# Tuning an antibody against a CXXC zinc-binding protein

The target is a CXXC motif-containing zinc-binding protein from Plagiorchiida: MRIGLQLKCDLTNLTDLLPSGQDFRWYVQVRCSNCGQESPDMVYICPGERVALKDSRGDASLTIRCKFCNRVSSVDLLSETQAAYTAEDSGQFKTIVVFECRGLELLKFSPRVGWTARGVTSDTLFSDVSLTDNNWCDYDDSGQCEVNIFNVESRFVKLT

The starting binder is an antibody Fv, numbered sequentially along each chain: VH: QVQLQQSGGGSVKPGGSLKLSCSASGFTISEHWMSWVRQTPEKRLEWVASMDTDGDTFYPDTVKGRFTISRDTVKNIVYLQMSSLRSEDTAMYYCVRENKYMDYWGQGTTVTVSS VL: DVLLTQTPLSLPVSLGEQASISCRSSQSLVDVFGHNDLEWYLQKPGQSPKLLIYKVSNRASGVPDRFSGSGSGTDFTLKISRVEAEDLGIYYCFQSKSIVDTFGGGTKLEIK

Backbone model:
């Protein structure tokens, strides 16, 4: 089952909010689809840490055997689906990445650190953007303006 | 009372085939993971096959493509079909029920692969 | 694959002494649900292996309280407070965190 991670935030003078690099960590809370048992803490999915599935087509980013119901489950991040959150998206939910889930539900996302963004007027690159507090602010010297990310929200939606 | 009764072992030459059987009583095999674990002459234990409750199968790379776990839910029997056997496949093969843990083991069946 | 390293490989002991067996994992055995997926099995001479300890420290049914397990993450220990003749055999640690299940190499508990 394909699940879209949607992001919503208010961008001021910024565009192209993206996770940076193969070491970026997508922190999620998971639940076993069969027995309903939830992870007590966030787990992460990292594109650079792929694990091949035995007897399956392709890779998975996370593979588990549920110790409550004994079923095998997986989540794979489909990196080709990754999209920037742009100035045009500001204030609206946009799917920024898709996961292929088998036997696991994705409950929550924590955006944490490792984001990049770009100044709308100046094309200045802001690296190491932290969304741990669901907001971020800086000053764009080239654009002579404040840049802001506020009201960060996320949700998971089923894709047909 | 849970019981796993194994049969079908023996001696074969390299490249040969054998089919191991595991007859279960006291429980329904389709309600549990069923596994095969082998013990080498050096007393090392190695997991070699599992089947989950939905009938999906899992194997380590060492036997993938050569071993097949299957079941007959009417007769309540688990099988291990072994083909392209090698000398390193010589072991005692155990049929195992997993109820979150390997809680019941069969008596073991010896397989010897030698020229 | 997750590698489990047991030490010692052979443990000679006098009856009534304490025995201690170590199992070290090449990676953390903490699963996504916060449990350490480590088990201990005992194979007595002439018998099939039997579950001794699950989830690091929980004794299986019928296992005497002289057996105790401890540890977390990558380092685990099985202790027998007073060894009896019926405790002799080969002890295996086992991990089931990954889909590819693996055993430790075994520790033979034997009389001096």
């Amino acid at each position: 089952m394909r699940i879209g991670l949607q992001l919503k935030c208010d961008l001021t003078n910024l565009t192209d909010l993206l996770p940076s690099g193969q070491d970026f960590r997508w922190y999620v809370q998971v639940r076993c689809s069969n027995c309903g048992q939830e992870s007590p803490d966030m787990v992460y999915i990292c594109p650079g840490e792929r694990v091949a599935l035995k007897d399956s087509r392709g890779d998975a980013s996370l593979t588990i055997r549920c110790k409550f119901c004994n079923r095998v489950s997986s989540v794979d991040l489909l990196s080709e689906t990754q999209a920037a959150y742009t100035a045009e998206d500001s204030g609206q939910f946009k799917t920024i990445v898709v996961f292929e889930c088998r036997g696991l539900e994705l409950l929550k996302f924590s955006p944490r650190v490792g984001w990049t963004a770009r100044g709308v007027t100046s094309d200045t690159l802001f690296s190491d953007v932290s969304l741990t507090d669901n907001n971020w602010c800086d000053y764009d010297d080239s654009g002579q303006c404040e840049v802001n990310i506020f009201n960060v929200e996320s949700r998971f939606v089923k894709l047909t | 009372q849970v019981q796993l009764q194994q049969s079908g072992g023996g001696s074969v030459k390299p490249g040969g085939s054998l089919k191991l059987s595991c007859s279960a009583s006291g429980f329904t095999i389709s309600e549990h993971w069923m596994s095969w674990v082998r013990q080498t002459p050096e007393k090392r234990l190695e997991w070699v096959a599992s089947m989950d409750t939905d009938g999906d199968t899992f194997y380590p790379d060492t036997v993938k493509g050569r071993f097949t776990i299957s079941r007959d839910t009417v007769k309540n029997i688990v099988y291990l079909q072994m083909s392209s056997l090698r000398s390193e496949d010589t072991a005692m093969y155990y049929c195992v029920r997993e109820n979150k843990y390997m809680d019941y083991w069969g008596q073991g069946t010896t397989v010897t692969v030698s020229s | 694959d997750v590698l489990l390293t047991q030490t010692p490989l052979s443990l000679p002991v006098s009856l009534g002494e304490q025995a201690s067996i170590s199992c070290r994992s090449s990676q953390s055995l903490v699963d996504v649900f916060g449990h350490n997926d480590l088990e201990w099995y005992l194979q007595k001479p002439g018998q099939s292996p039997k579950l001794l300890i699950y989830k690091v420290s929980n004794r299986a049914s019928g296992v005497p309280d002289r057996f105790s397990g401890s540890g977390s993450g990558t380092d685990f220990t099985l202790k027998i407070s007073r060894v009896e003749a019926e405790d002799l055999g080969i002890y295996y640690c086992f991990q089931s965190k990954s889909i590819v299940d693996t055993f430790g190499g075994g520790t033979k508990l034997e009389i001096k």

The site centres on the target's L62 to V72, two strand segments joined by a loop carrying K67 and F68. R65, K67 and R71 supply positive charge, while V43, I64, F68 and V72 offer nonpolar surface.

All structures and binding changes here come from a computational model, with nothing measured. Each trial mutates the best design so far, called the reference, and is compared with it.

## The edge around R71 and V72

Does combining heavy-chain F58→L and Y59→F with light-chain G34→D improve on the starting design? No, predicted binding falls sharply, and the reference stays. Heavy-chain F58 normally rests against the target's V72, while Y59 only grazes the target's K54 and light-chain G34 its P40. The variant has no reliable docked structure. Losing the ring at 58 or crowding the glycine's space could be responsible, but the three mutations cannot be separated.

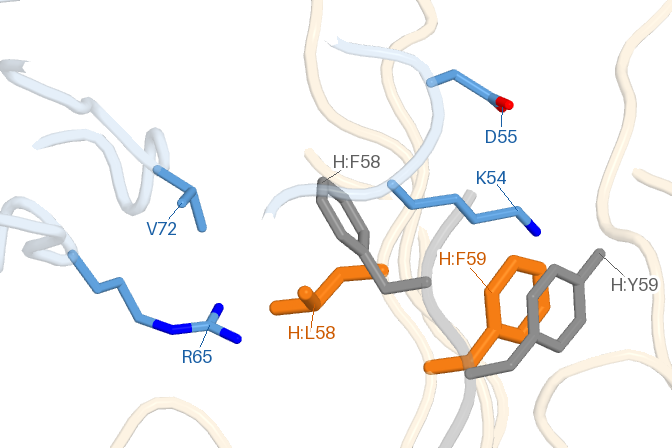
Heavy-chain F58→L and Y59→F near the target's K54, D55, R65 and V72, with old side chains gray, new ones orange and target residues blue. Here and below, any dashes link polar atoms that lie close in one sampled model; only those that persist from model to model count as bonds in the text.

Do heavy-chain W33→D and D54→Q favour or disfavour binding? They strongly disfavour it in the prediction and are dropped. In the reference, W33 lies against the target's R65, N70 and V72 and hydrogen-bonds to the N70 backbone, while D54 forms a salt bridge with its R71. The model cannot place the variant with confidence. Aspartate lacks tryptophan's broad face and glutamine lacks charge, so either loss could matter.

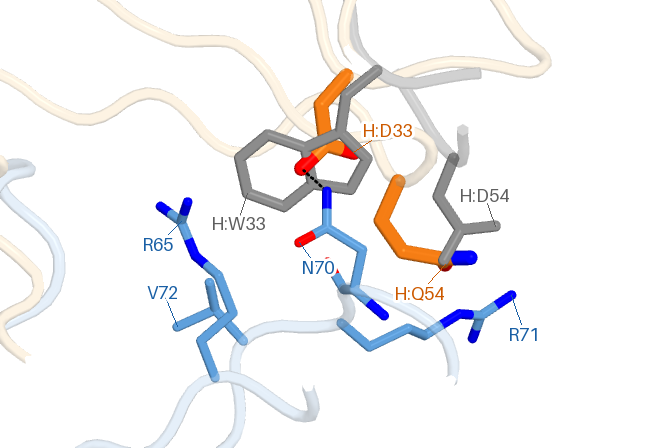
Heavy-chain W33→D and D54→Q with the target's R65, N70, R71 and V72.

## R65 and its neighbours

What would you anticipate from heavy-chain E98→D with light-chain I99→L? The model predicts an improvement, and this becomes the reference. In CDR-H3, the shorter D98 keeps the salt bridge to the target's R65 and adds a backbone hydrogen bond with it. In CDR-L3, L99 keeps isoleucine's contacts with the target's T63 and V72 and also reaches L53 and R65.

Heavy-chain K100 gains packing and a backbone hydrogen bond with the target's K67, while light-chain S96 loses its backbone bond to that lysine. Both mutations preserve chemistry while changing shape, which suggests a closer fit, though neither can claim the gain alone.

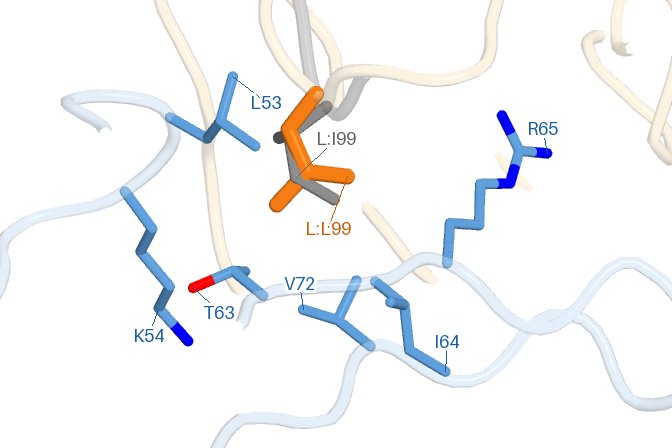
Light-chain I99→L among the target's L53, T63, I64, R65 and V72.

Are heavy-chain T53→I and D98→L expected to enhance or reduce affinity? They are expected to reduce it, so neither is kept. L98 merely brushes the target's R65 and N70, without the salt bridge or backbone bond, and I53 loses threonine's faint contact with R71. Heavy-chain K100 also lets go of the target's K67, and light-chain V32 of its L62. Leaving R65 without its acidic partner is the likeliest cost.

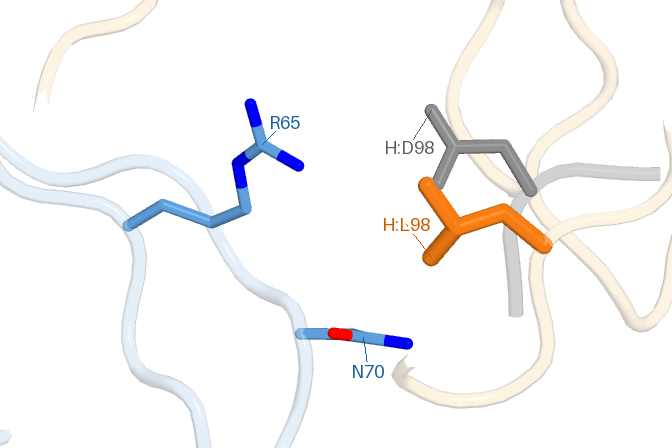
Heavy-chain D98→L beside the target's R65 and N70.

Is the effect of heavy-chain T53→S with light-chain S98→P and L99→H positive, negative or null? The predicted effect is negative, and the reference holds. Light-chain P98 makes new contacts with the target's T63, I64 and R65, but H99 retains only L53 of leucine's four partners. Heavy-chain S53 has no lasting contact.

Elsewhere, heavy-chain K100 reaches the target's N70 and light-chain E39 pairs with its K67. These additions apparently fail to compensate, perhaps because polar histidine suits the patch around V72 less well than leucine.

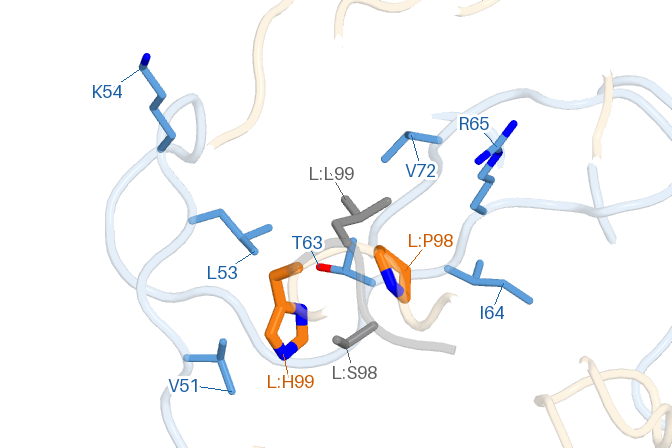
Light-chain L99→H and S98→P near the target's L53, T63, I64, R65 and V72.

Should light-chain D31→Q with L99→F be a priority to make? There is no particular reason, as predicted binding is about the same, and the reference is retained. F99 keeps all of leucine's partners and adds the target's I64, but heavy-chain F58 loses V72. Light-chain position 31 trades a glancing contact with the target's K67 for equally faint ones with I64 and R65. Position 99 seems to tolerate a larger hydrophobic group without clear benefit.

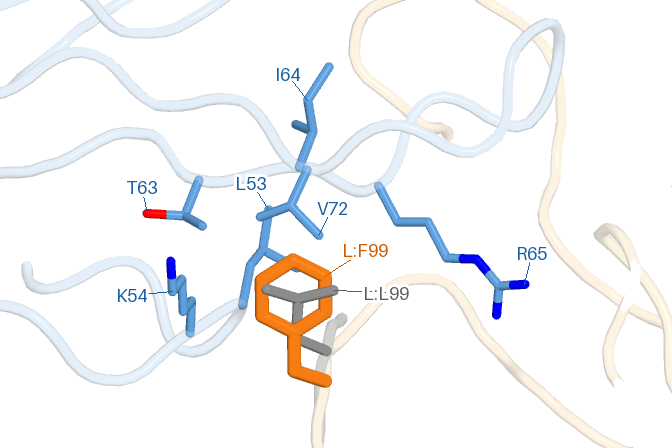
Light-chain L99→F among the target's L53, T63, I64, R65 and V72.

Does heavy-chain D56→Y with light-chain G34→W, S98→E and L99→R improve on the reference? No, predicted binding is far weaker, and the set is discarded. No dependable complex emerges, so there are no new contacts to read. Of the four original residues, only light-chain L99 has substantial contact with the target. Arginine there would put positive charge beside the target's R65, a plausible penalty, although the bulky rings at heavy-chain 56 and light-chain 34 could also interfere.

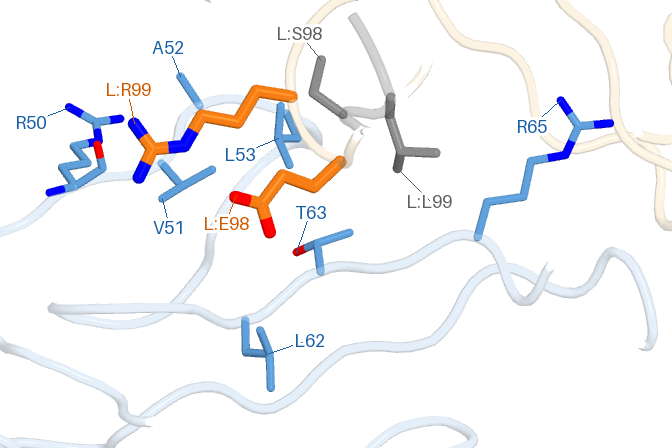
Light-chain L99→R and S98→E, laid onto the reference's pose, near the target's L53, L62, T63 and R65.

Do heavy-chain D54→S and D98→T favour or disfavour binding? The model says they disfavour it, and both aspartates stay. The salt bridges to the target's R71 and R65 dwindle to passing contacts. As in the D98→L trial, heavy-chain K100 loses the target's K67 and light-chain V32 loses its L62. Small hydroxyl groups appear to be poor substitutes for charge here, though the cost cannot be divided between the two positions.

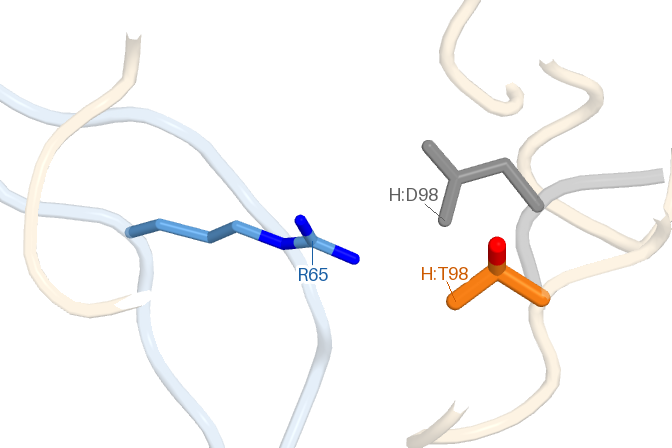
Heavy-chain D98→T beside the target's R65.

## The loop carrying K67 and F68

What would you anticipate from heavy-chain F58→Y and K100→G with light-chain H35→L? Predicted binding improves, and all three enter the reference. Heavy-chain G100 gives up lysine's packing and hydrogen bonds with the target's K67 and F68, and only skims the loop. Heavy-chain Y58 keeps the target's V72 but loses K54. Light-chain L35 takes over histidine's contact with F68, and light-chain S96 regains its backbone bond to K67.

The contacts alone do not explain the gain. Removing a positive charge near R65 and K67 may help, as may placing leucine against the F68 ring.

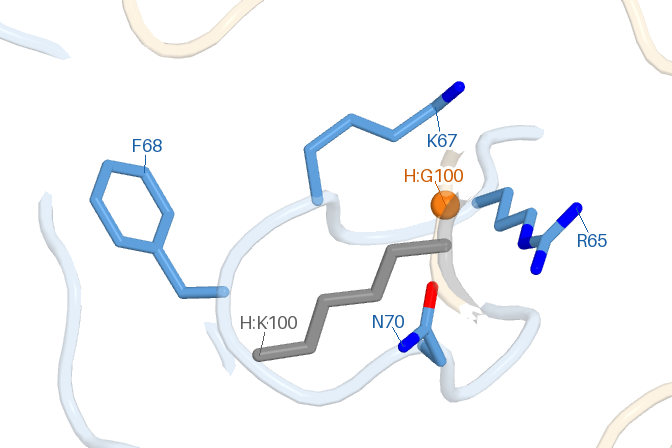
Heavy-chain K100→G near the target's R65, K67, F68 and N70.

Are heavy-chain Y58→F and light-chain S96→P expected to enhance or reduce affinity? They are expected to reduce it greatly, and the reference stands. Heavy-chain F58 still meets the target's V72, as it did in earlier references. Light-chain P96, however, loses both of serine's hydrogen bonds to the target's K67, and a new salt bridge from light-chain D37 to that lysine does not rescue the design. Proline, which has no hydroxyl and constrains the backbone, is the stronger suspect.

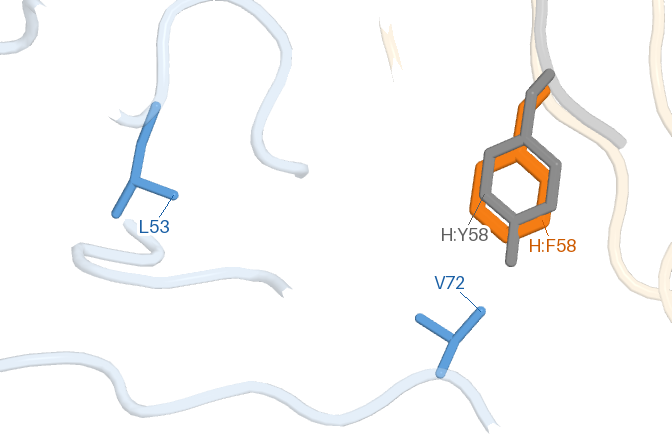
Heavy-chain Y58→F beside the target's L53 and V72.

Is the effect of heavy-chain D52→Y, Y58→T and D98→N with light-chain S96→L positive, negative or null? It is strongly negative in the prediction, and none is carried forward. The variant finds no convincing binding position. It removes the ring against the target's V72, the charge facing R65 and the hydroxyl that bonds to K67. It also adds bulk at heavy-chain 52, which lightly touches V72 in the reference. Any of these could contribute.

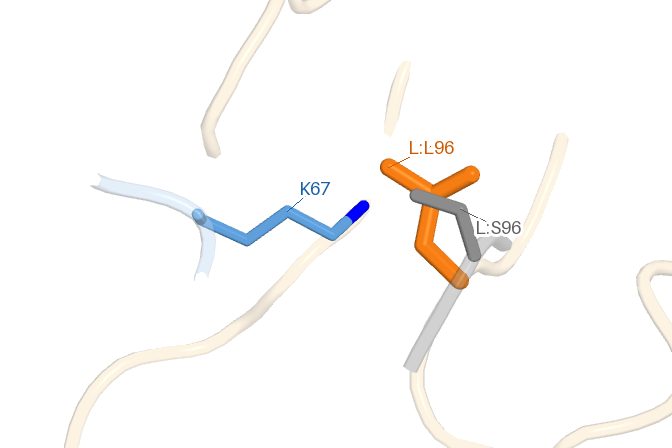
Light-chain S96→L, laid onto the reference's pose, beside the target's K67.

## N70 and the periphery

Should heavy-chain Y59→S with N99→D be a priority to make? Not especially, since predicted binding is essentially unchanged, and the reference remains. Position 59 has no persistent target contact with either side chain. D99 replaces asparagine's light touch on the target's R65 and N70 with a backbone hydrogen bond to N70, but forms no salt bridge. An extra acid near this basic site does not automatically pay off.

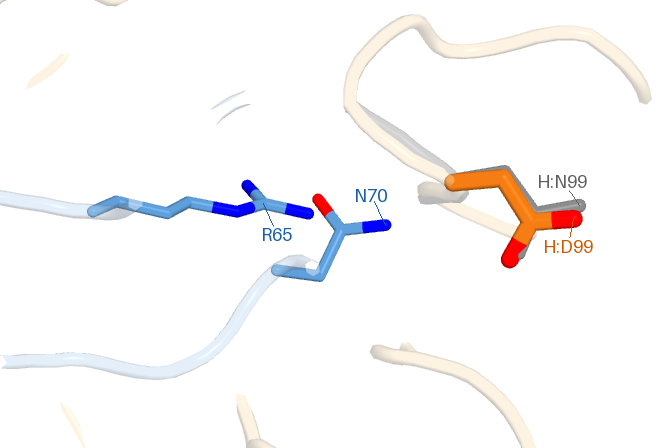
Heavy-chain N99→D near the target's R65 and N70.

Do heavy-chain T53→L and T57→A with light-chain D37→L and K97→V improve on the reference? Yes, predicted binding rises, and this becomes the reference. Heavy-chain L53 settles against the target's N70 and R71, where threonine only grazed R71. Light-chain L37 keeps aspartate's contact with the target's K67. Heavy-chain A57 just reaches the target's K54, and light-chain position 97 stays out of contact.

Heavy-chain G100 gains a backbone hydrogen bond to K67 as light-chain S96 loses one, though the serine's side-chain bond survives. Arginine and lysine have hydrocarbon stems that leucine can cover, which may explain the gain, but no mutation is tested alone.

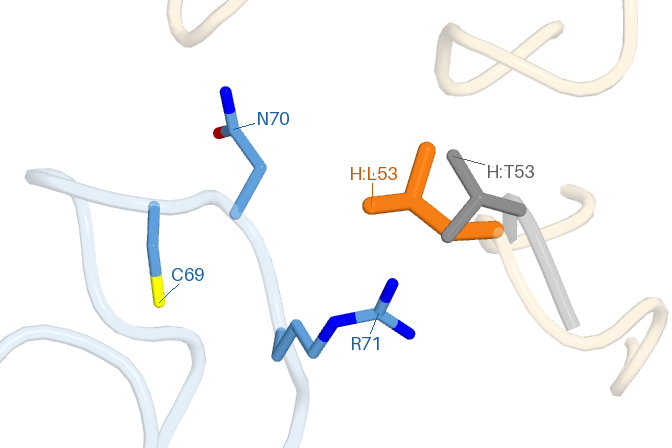
Heavy-chain T53→L beside the target's C69, N70 and R71.

Do heavy-chain E31→D and light-chain V56→A favour or disfavour binding? They do neither in the model, and the reference is unchanged. These CDR-H1 and CDR-L2 positions make no sustained contact with the target before or after, which probably explains why shortening them matters so little.

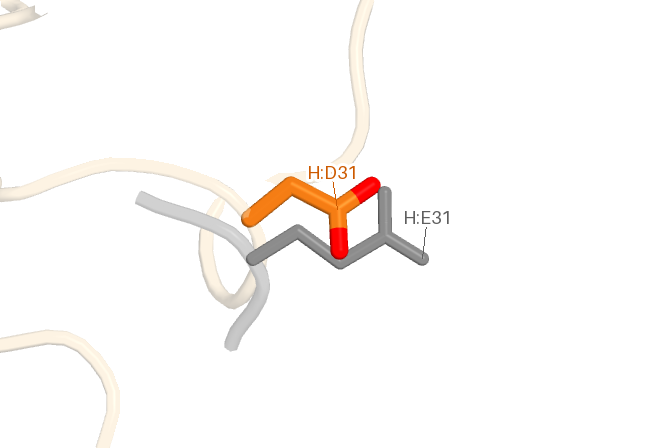
Heavy-chain E31→D, with no target residue close enough to be drawn.

## The whole interface

The best design carries heavy-chain T53→L, T57→A, F58→Y, E98→D and K100→G, plus light-chain H35→L, D37→L, K97→V and I99→L. It is predicted to bind far better than the starting design, with a confidently modelled interface.

Its sequence is: VH: QVQLQQSGGGSVKPGGSLKLSCSASGFTISEHWMSWVRQTPEKRLEWVASMDLDGDAYYPDTVKGRFTISRDTVKNIVYLQMSSLRSEDTAMYYCVRDNGYMDYWGQGTTVTVSS VL: DVLLTQTPLSLPVSLGEQASISCRSSQSLVDVFGLNLLEWYLQKPGQSPKLLIYKVSNRASGVPDRFSGSGSGTDFTLKISRVEAEDLGIYYCFQSVSLVDTFGGGTKLEIK

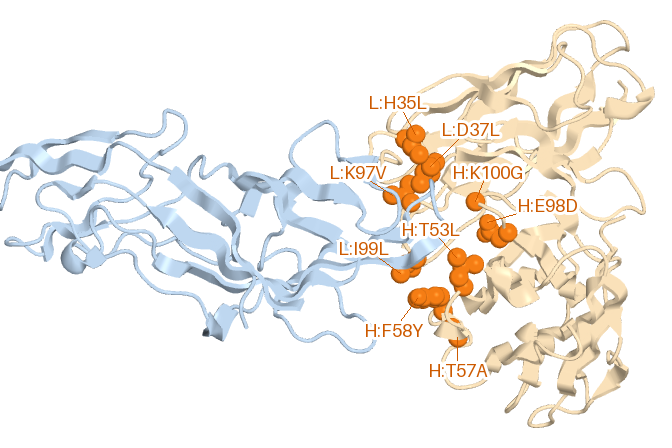
The final complex, with the target pale blue, the binder pale orange and side chains that differ from the start as orange spheres.

The predictions favour aspartates at heavy-chain 98 and 54, facing the target's R65 and R71, and serine at light-chain 96 to hydrogen-bond with K67. Around these polar contacts they favour nonpolar packing: heavy-chain W33 against R65 and V72, an aromatic ring at heavy-chain 58 on V72, and leucine or phenylalanine at light-chain 99 by T63 and V72. Light-chain V32 and F33 cover the patch around the target's I64, though neither is tested by mutation.

Leucines at heavy-chain 53 and light-chain 35 and 37, along with glycine at heavy-chain 100, belong to improved combinations, so their individual value remains uncertain. With the same caution, the predictions argue against neutralising the two aspartates, removing the rings at heavy-chain 33 or 58, replacing light-chain S96 or G34, and putting polar or positive side chains at light-chain 99.